User: The target is the alanyl-transfer RNA synthetases family profile domain-containing protein from Paenibacillus dendrobii.

Target sequence: MQNPNIDYGGRLERVATALNGDKDIYNTAFFLNPKKKLMELSGKQYTDVLKSFRIILDHVRAATFLINDGAEPANSDAGYITRRLLRRAIRAGKKIGIQGSFVGELSEVYIDEATAYEDLIGNKKKVIEIVNKEENLFYRTLQQGEFEIQNILRIRVKLQVQMPFVFTKHMGFPWS

Starting binder: MMTPEQQALLERMKQAFKRKYAYTDDERFYLGDFEDLDEDGDSLSPKQLAIARRIVARINADEQ

This is the structural model for those sequences.
Amino acid sequence: MQNPNIDYGGRLERVATALNGDKDIYNTAFFLNPKKKLMELSGKQYTDVLKSFRIILDHVRAATFLINDGAEPANSDAGYITRRLLRRAIRAGKKIGIQGSFVGELSEVYIDEATAYEDLIGNKKKVIEIVNKEENLFYRTLQQGEFEIQNILRIRVKLQVQMPFVFTKHMGFPWS
Amino acid sequence: MMTPEQQALLERMKQAFKRKYAYTDDERFYLGDFEDLDEDGDSLSPKQLAIARRIVARINADEQ
């Protein structure tokens, strides 16, 4: 249980679920509007894609508060946790068919409802900019990896004469 | 789901992390990312598999 830095929101939510006698905490008022927004963005119902929705709802909320606390996405220190949370949420969104960037819109719902958190409300624009920047960076990385794979496959099919050692380190490595 | 090779690579990386192997920040991020993929029932992409192989090859060379 020690050191699941990756899953801050999940631990708290699991404790709340146990206290509520196995009621789904994502059906509480706390997640009502974020869940509604995510159903709108994905065209999916929560009950059909439970795992992905729970990851997105939990991780975007956690990342929003972490960024407000100064833990901007990075590969080290507290920003490491923020980056993993956001990227896992983005992958889950892509898995359920969300097209394009969505995390900033969901983060905005959390911020607009955090009325007791004056600092977060005052930082709304900055937090959303940081979230959108990280999502744009990550999408660029995903697209570049897919492009490299498709290029290799096209070259192999086209040449046929072939170069058994064509697959090598490409521009997607070690940049991610 | 991860293949047996991918599982073995990930396990090798996790054990090295436990022993405080000197991962770079990027390598430490990749380990966490691969752990998330495994937990989620996904597998490594060809790009990610190449990264895992490179990291493990460096670990093996350092420990030889």

Model: All structures and binding changes discussed here come from a computational model that evaluates predicted interfaces, so none is a measurement.

User: What happens to the binder with serine in place of both Asp25 and Phe29, and aspartate in place of Glu39?

Model: This mutant scores below the starting design. In the parent sequence, Asp25 rests against the target's Ser76, Phe29 lies against its Asn75, Tyr80, Arg83 and Arg84, and Glu39 forms a salt bridge with its Arg88. All three replacements are shorter and may fall short of those partners, but the mutant cannot be placed reliably and no single mutation can be blamed.

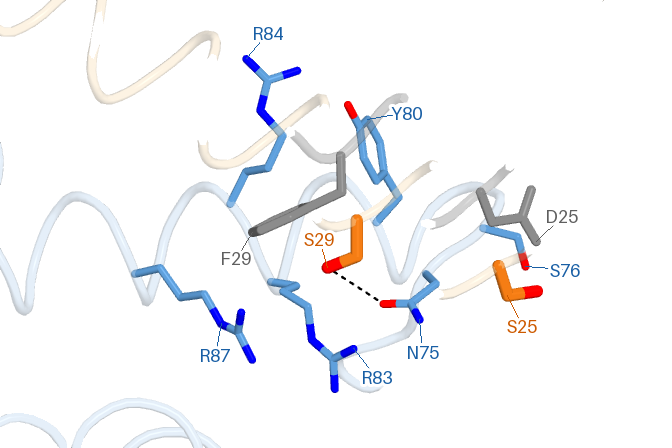
Serine in place of Phe29 and Asp25 near Asn75, Ser76, Tyr80 and Arg83, with old side chains gray, new ones orange and target residues blue. Only one of the repeated predictions is pictured each time, with dashes for its possible hydrogen bonds; the discussion ignores those that don't recur across predictions.

User: How about glutamate in place of Asp36, glycine in place of Asp42 and phenylalanine in place of Lys47?

Model: Predicted binding is reduced. Asp36 sits against the target's Arg84 and Arg88, pairing with the charge of Arg84, and the loop residue Asp42 pairs with the target's Lys95. Lys47 has no consistent partner. Glycine removes a charge and loosens the loop, which could matter, although the mutant's position is too uncertain to tell.

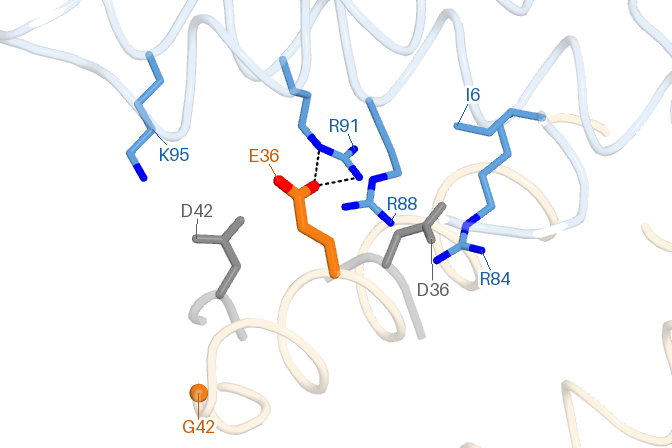
Glutamate in place of Asp36 and glycine in place of Asp42, with the target's Arg84, Arg88, Arg91 and Lys95.

User: And valine in place of Asp33, alone?

Model: The calculation disfavors it. Asp33, in the binder's second helix, forms a salt bridge with the target's Arg91, which valine cannot do. No dependable binding arrangement emerges, but the inference is that this position benefits from a negative charge.

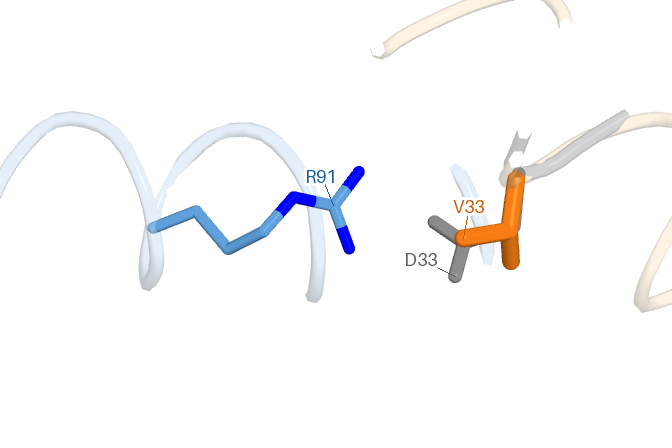
Valine in place of Asp33 beside the target's Arg91, with the mutant laid onto the earlier design's pose.

User: What about methionine in place of Arg28, leucine in place of Phe29 and glutamine in place of Arg54?

Model: Together they are expected to reduce affinity. In the parent sequence, Arg28 only grazes the target's Tyr80 and Arg54 makes no lasting contact, so reshaping the well-packed residue 29 is a plausible cause. That remains a guess, since the mutations come together and the model cannot settle on a placement.

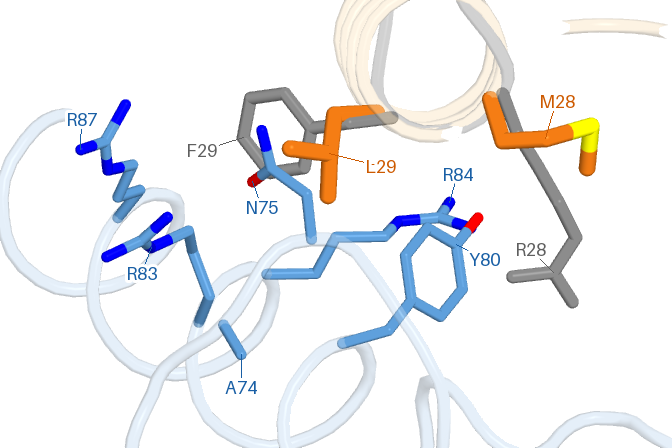
Leucine in place of Phe29 and methionine in place of Arg28 near the target's Asn75, Tyr80 and Arg83, with the mutant laid onto the earlier design's pose.

User: What does methionine in place of Phe29 do?

Model: Predicted binding is greatly improved, and this mutant becomes the parent sequence. Methionine keeps the packing against the target's Asn75, Tyr80 and Arg83 while giving up Arg84. The binder shifts, and its Asp33 gains a salt bridge with the target's Arg87. A flexible, unbranched hydrophobic chain may fit this patch better than a rigid ring, letting the helix settle against the arginines.

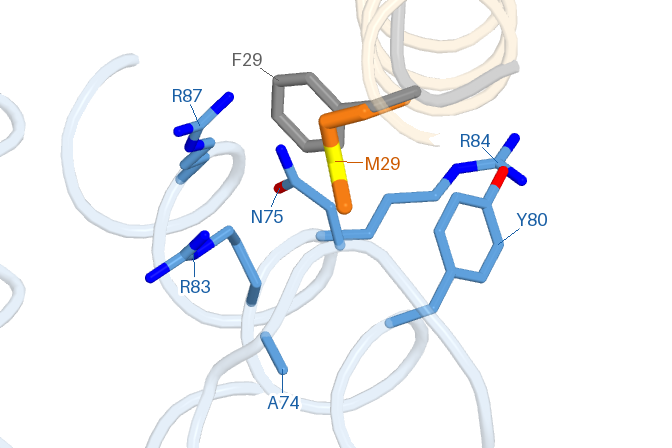
Methionine in place of Phe29, with the target's Asn75, Tyr80, Arg83, Arg84 and Arg87.

User: How does arginine in place of Glu35 fare?

Model: It is predicted to be very damaging. In the current parent sequence, Glu35 forms a salt bridge with the target's Arg84, and arginine puts a positive charge beside that same residue. The binder moves, and its Asp40 loses a salt bridge to the target's Lys51. Turning attraction into repulsion probably unsettles the helix well beyond the mutated site.

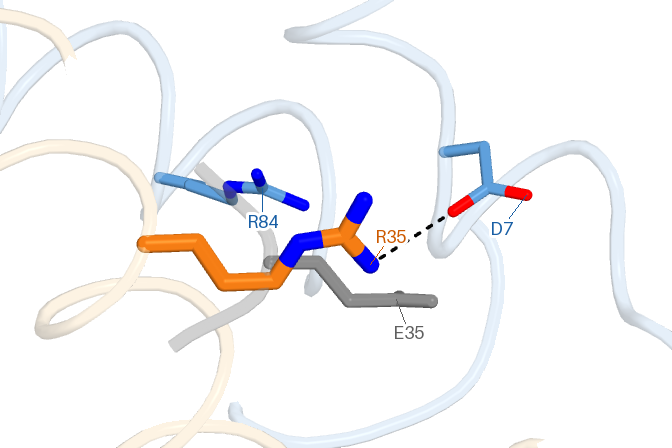
Arginine in place of Glu35, with the target's Asp7 and Arg84.

User: And methionine in place of Leu37?

Model: This one is favored by the calculation and is carried forward. Both side chains lie against the target's Arg91, so the contacts alone do not explain the gain. Methionine's longer, more pliable chain may follow the hydrocarbon part of the arginine more closely.

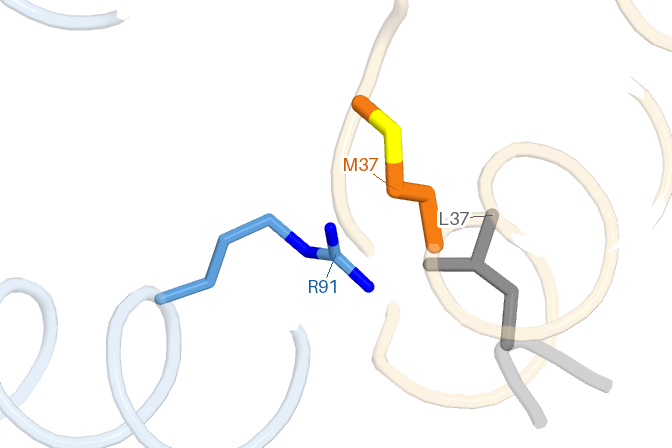
Methionine in place of Leu37, next to the target's Arg91.

User: What about asparagine in place of Asp26?

Model: Predicted binding is essentially unchanged, and the parent sequence keeps Asp26. Either residue hydrogen-bonds to Asn75 in a loop of the target. Because that partner is neutral, the hydrogen bond seems to matter more here than the charge.

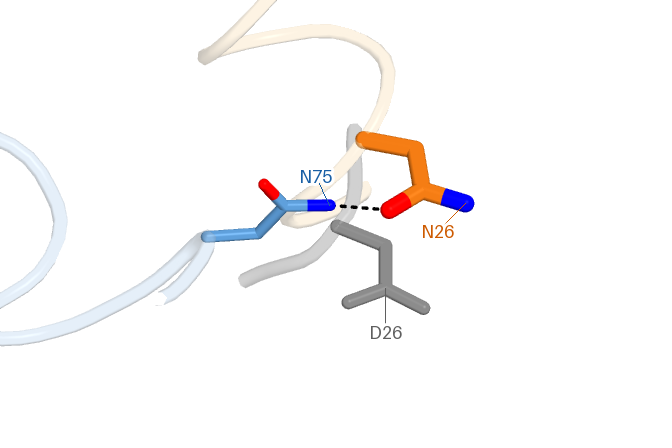
Asparagine in place of Asp26, next to the target's Asn75.

User: How about glutamate in place of Asp33, aspartate in place of Pro46 and tyrosine in place of Lys47?

Model: The combination is expected to enhance affinity, and all three mutations enter the parent sequence. The binder repositions, with Glu33 preserving the salt bridge to the target's Arg87. In the third helix, Lys47 only brushes the target's Gln144, whereas Tyr47 lies against its Gly145 and makes a backbone hydrogen bond with its Glu146. Asp46, replacing a proline with no regular partner, brings a like charge near Glu146. A broad ring suits the flat surface over a glycine, but the tyrosine's share of the gain is not isolated.

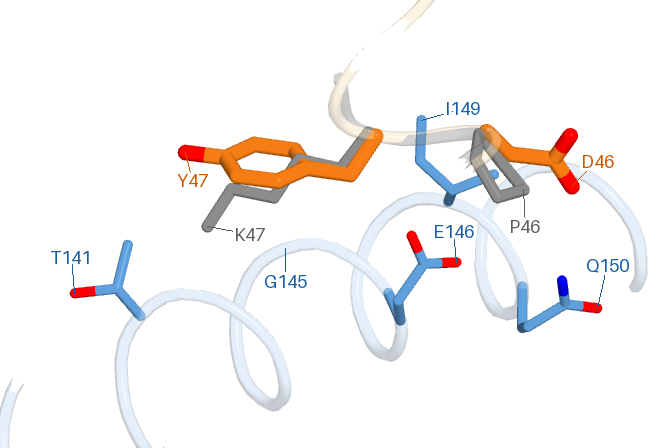
Tyrosine in place of Lys47 and aspartate in place of Pro46 near the target's Gly145, Glu146 and Ile149, with the old binder laid onto the new pose.

User: What happens with asparagine in place of Asp25, phenylalanine in place of Glu39 and alanine in place of Ser45?

Model: The mutant scores far below the parent sequence. Residue 25 loosens against the target's Asn75 and Ser76. Glu39 now has a backbone hydrogen bond with the target's Lys51, but Phe39 only skims Lys51 and Arg88. Alanine lacks the hydroxyl of Ser45, and the hydrogen bond to the target's Glu146 disappears.

As the binder shifts, its Glu33 switches from the target's Arg87 to Arg91, its Arg28 leaves Tyr80, and its Asp40 trades the salt bridge with Lys51 for a backbone hydrogen bond. New packing of Tyr47 on the target's Leu142 apparently does not compensate.

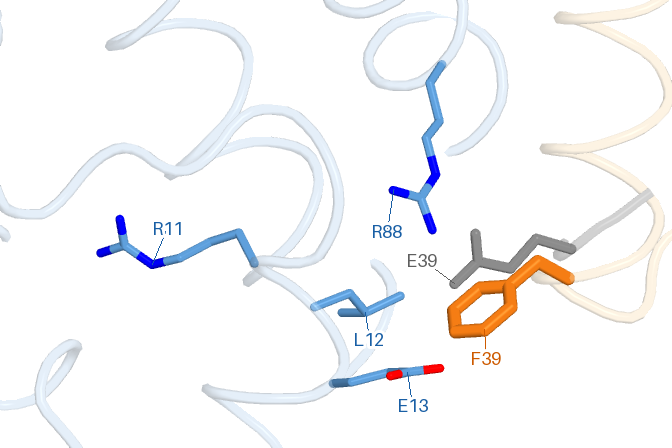
Phenylalanine in place of Glu39, with the target's Arg11, Leu12, Glu13 and Arg88.

User: And valine in place of Glu33, isoleucine in place of Asp40 and asparagine in place of Asp46?

Model: These are strongly disfavored by the calculation. Glu33 pairs with the target's Arg87, while Asp40 pairs with its Lys51 and Arg88 and makes a backbone hydrogen bond with its Lys95. Hydrophobic replacements cannot form those salt bridges, which probably outweighs any relief from removing the charge near the target's Glu146. The mutant has no trustworthy placement to confirm this.

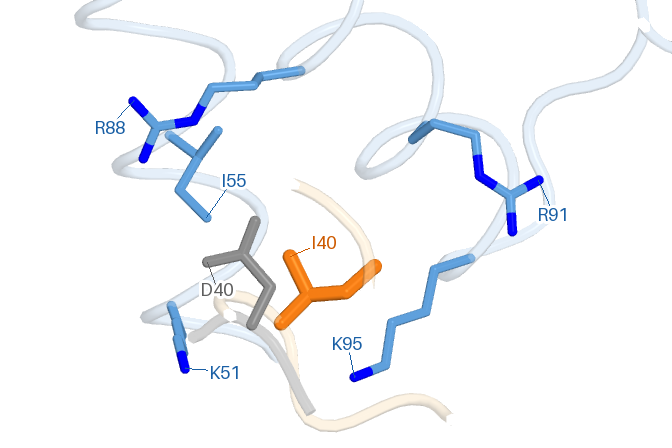
Isoleucine in place of Asp40, with the target's Lys51, Ile55, Arg88, Arg91 and Lys95.

User: What does arginine in place of Met29 do?

Model: Predicted binding is sharply reduced. Of methionine's partners on the target, arginine keeps Tyr80 and loses Asn75 and Arg83. The binder is displaced, so its Asp25 leaves Asn75, its Arg28 leaves Tyr80, and its Glu33 moves from Arg87 to Arg91. Length and flexibility appear insufficient here, and a positive tip is probably unwelcome near Arg83.

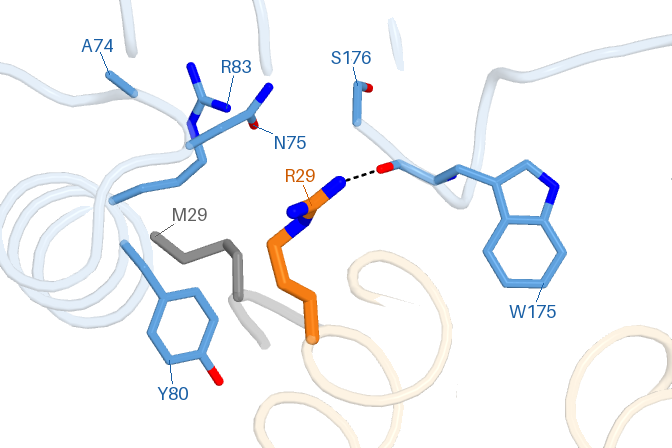
Arginine in place of Met29, with the target's Ala74, Asn75, Tyr80 and Arg83.

User: How does proline in place of Asp26 fare?

Model: It is expected to reduce affinity. The hydrogen bond to the target's Asn75 gives way to a glancing contact. Since asparagine keeps that bond and is predicted to be tolerated, losing it is the likely cost, though proline may also constrain the helix.

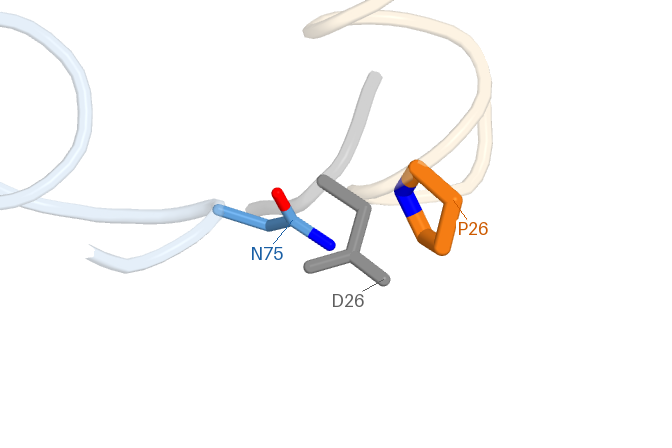
Proline in place of Asp26, next to the target's Asn75.

User: What about threonine in place of Glu39?

Model: The prediction is that it is highly damaging. The backbone hydrogen bond with the target's Lys51 is lost, and threonine makes only faint contact with Gly9, Gly10, Lys51 and Arg88. The binder's Glu35 and Asp36 lose their salt bridge and packing, respectively, with Arg84, and Asp36 also comes off Arg88. In the shifted arrangement, Glu33 reaches the target's Phe138 and Asp40 gains packing on Arg88 and a salt bridge with Arg91, seemingly a poor exchange.

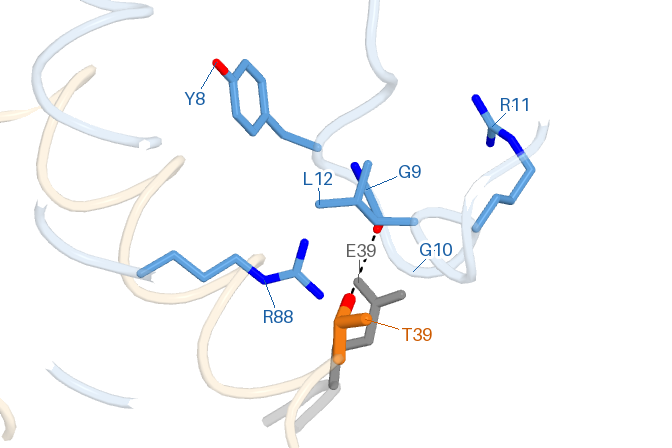
Threonine in place of Glu39, with the target's Gly9, Gly10, Arg11 and Arg88.

User: And alanine in place of Glu39?

Model: It also scores below the parent sequence, though by less than threonine. The bond with the target's Lys51 again fades. The binder's Arg28 slips off Tyr80, and its Glu35 and Asp36 lose their hold on Arg84, while Glu33 meets Phe138 and both Asp40 and Asp42 pair with Arg91. A backbone bond does not itself explain a side-chain preference, but glutamate's charge may help position the helix on this positive surface. Threonine's branching, which helices accommodate poorly, could account for its larger penalty.

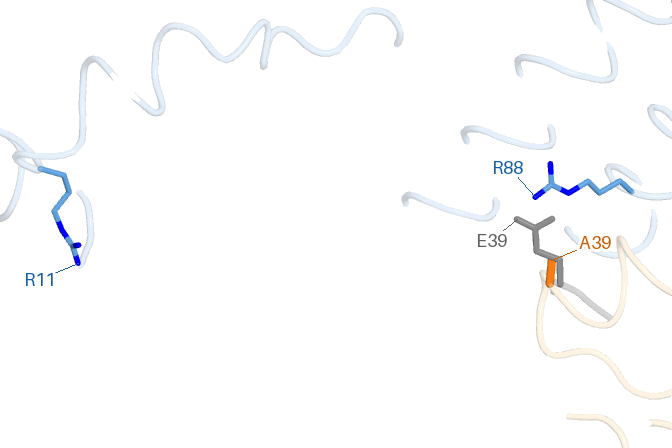
Alanine in place of Glu39, with the target's Arg11 and Arg88.

User: How about alanine in place of Asp25, serine in place of Met29 and leucine in place of Tyr47?

Model: Predicted binding falls a long way. Ala25 loses the target's Ser76 and hardly reaches Asn75, and Ser29 retains only Tyr80. Leu47 lies against the target's Gly145 and Ile149 but lacks the backbone hydrogen bond with Glu146. The binder shifts, taking its Asp46 away from Glu146 but breaking the salt bridge from Glu33 to Arg87. Thinner packing around the target's Asn75 is a plausible contributor, though the mutations cannot be separated.

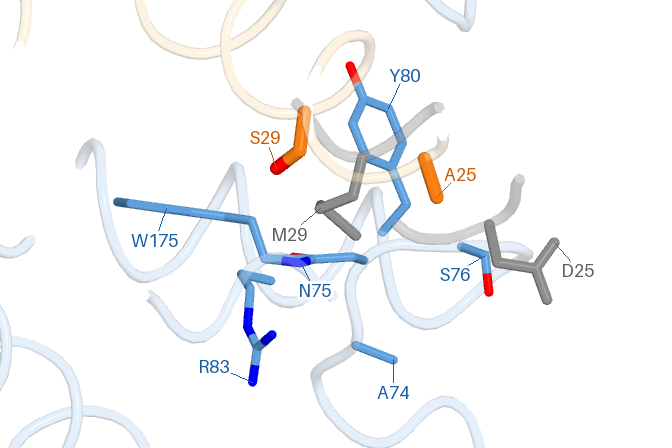
Serine in place of Met29 and alanine in place of Asp25, with the target's Asn75, Ser76, Tyr80 and Arg83.

User: What does glutamate in place of Asp46 do?

Model: It is predicted to be tolerated, with no clear gain, so Asp46 stays. The binder shifts, and the close approach to the like-charged Glu146 of the target becomes a marginal contact. That repulsion may cost little, or the movement may offset any relief.

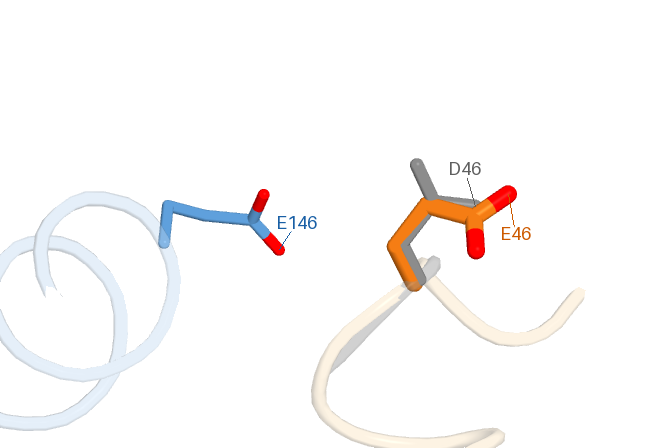
Glutamate in place of Asp46 near the target's Glu146, with the old binder laid onto the new pose.

User: Which design comes out best, and what does this target want from a binder?

Model: The best carries methionine in place of both Phe29 and Leu37, glutamate in place of Asp33, aspartate in place of Pro46 and tyrosine in place of Lys47. It scores far above the start, and its interface is modelled with confidence.

Final binder: MMTPEQQALLERMKQAFKRKYAYTDDERMYLGEFEDMDEDGDSLSDYQLAIARRIVARINADEQ

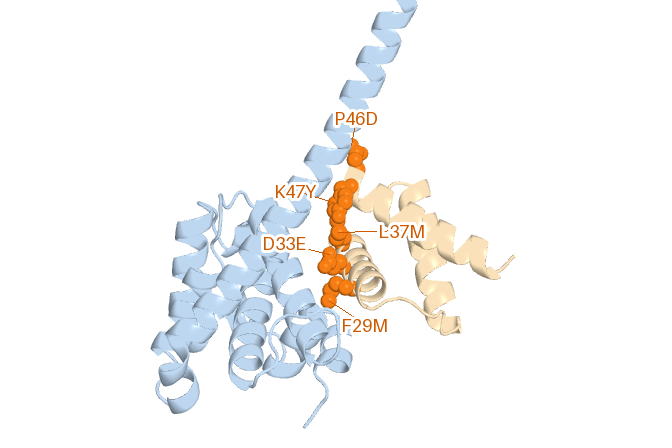
The whole final complex, with the target pale blue, the binder pale orange and the side chains that differ from the start as orange spheres.

The predictions favor an acidic second helix facing the target's arginines and lysines. The binder's Glu33 pairs with Arg87, Glu35 and Asp36 with Arg84, Asp40 with Lys51 and Arg88, and the adjoining Asp42 with Lys95. Single mutations support acidic residues at 33, 35 and 39, while the case for the others rests on contacts and combined mutations.

They also favor flexible hydrophobic packing, with methionine at binder position 29 against the target's Asn75, Tyr80 and Arg83, and at 37 against its Arg91. Position 26 suits a hydrogen-bonding partner for Asn75, either aspartate or asparagine. The binder's Ser45 and Tyr47 extend the interface to the target's Gly145 and Glu146, though neither is changed alone, and position 46 accepts either acidic residue.

The calculations argue against arginine at binder positions 29 and 35, valine at 33, proline at 26, and threonine or alanine at 39. New contacts elsewhere are not expected to rescue a mutant that pulls the second helix away from the target's Arg84 or Arg87.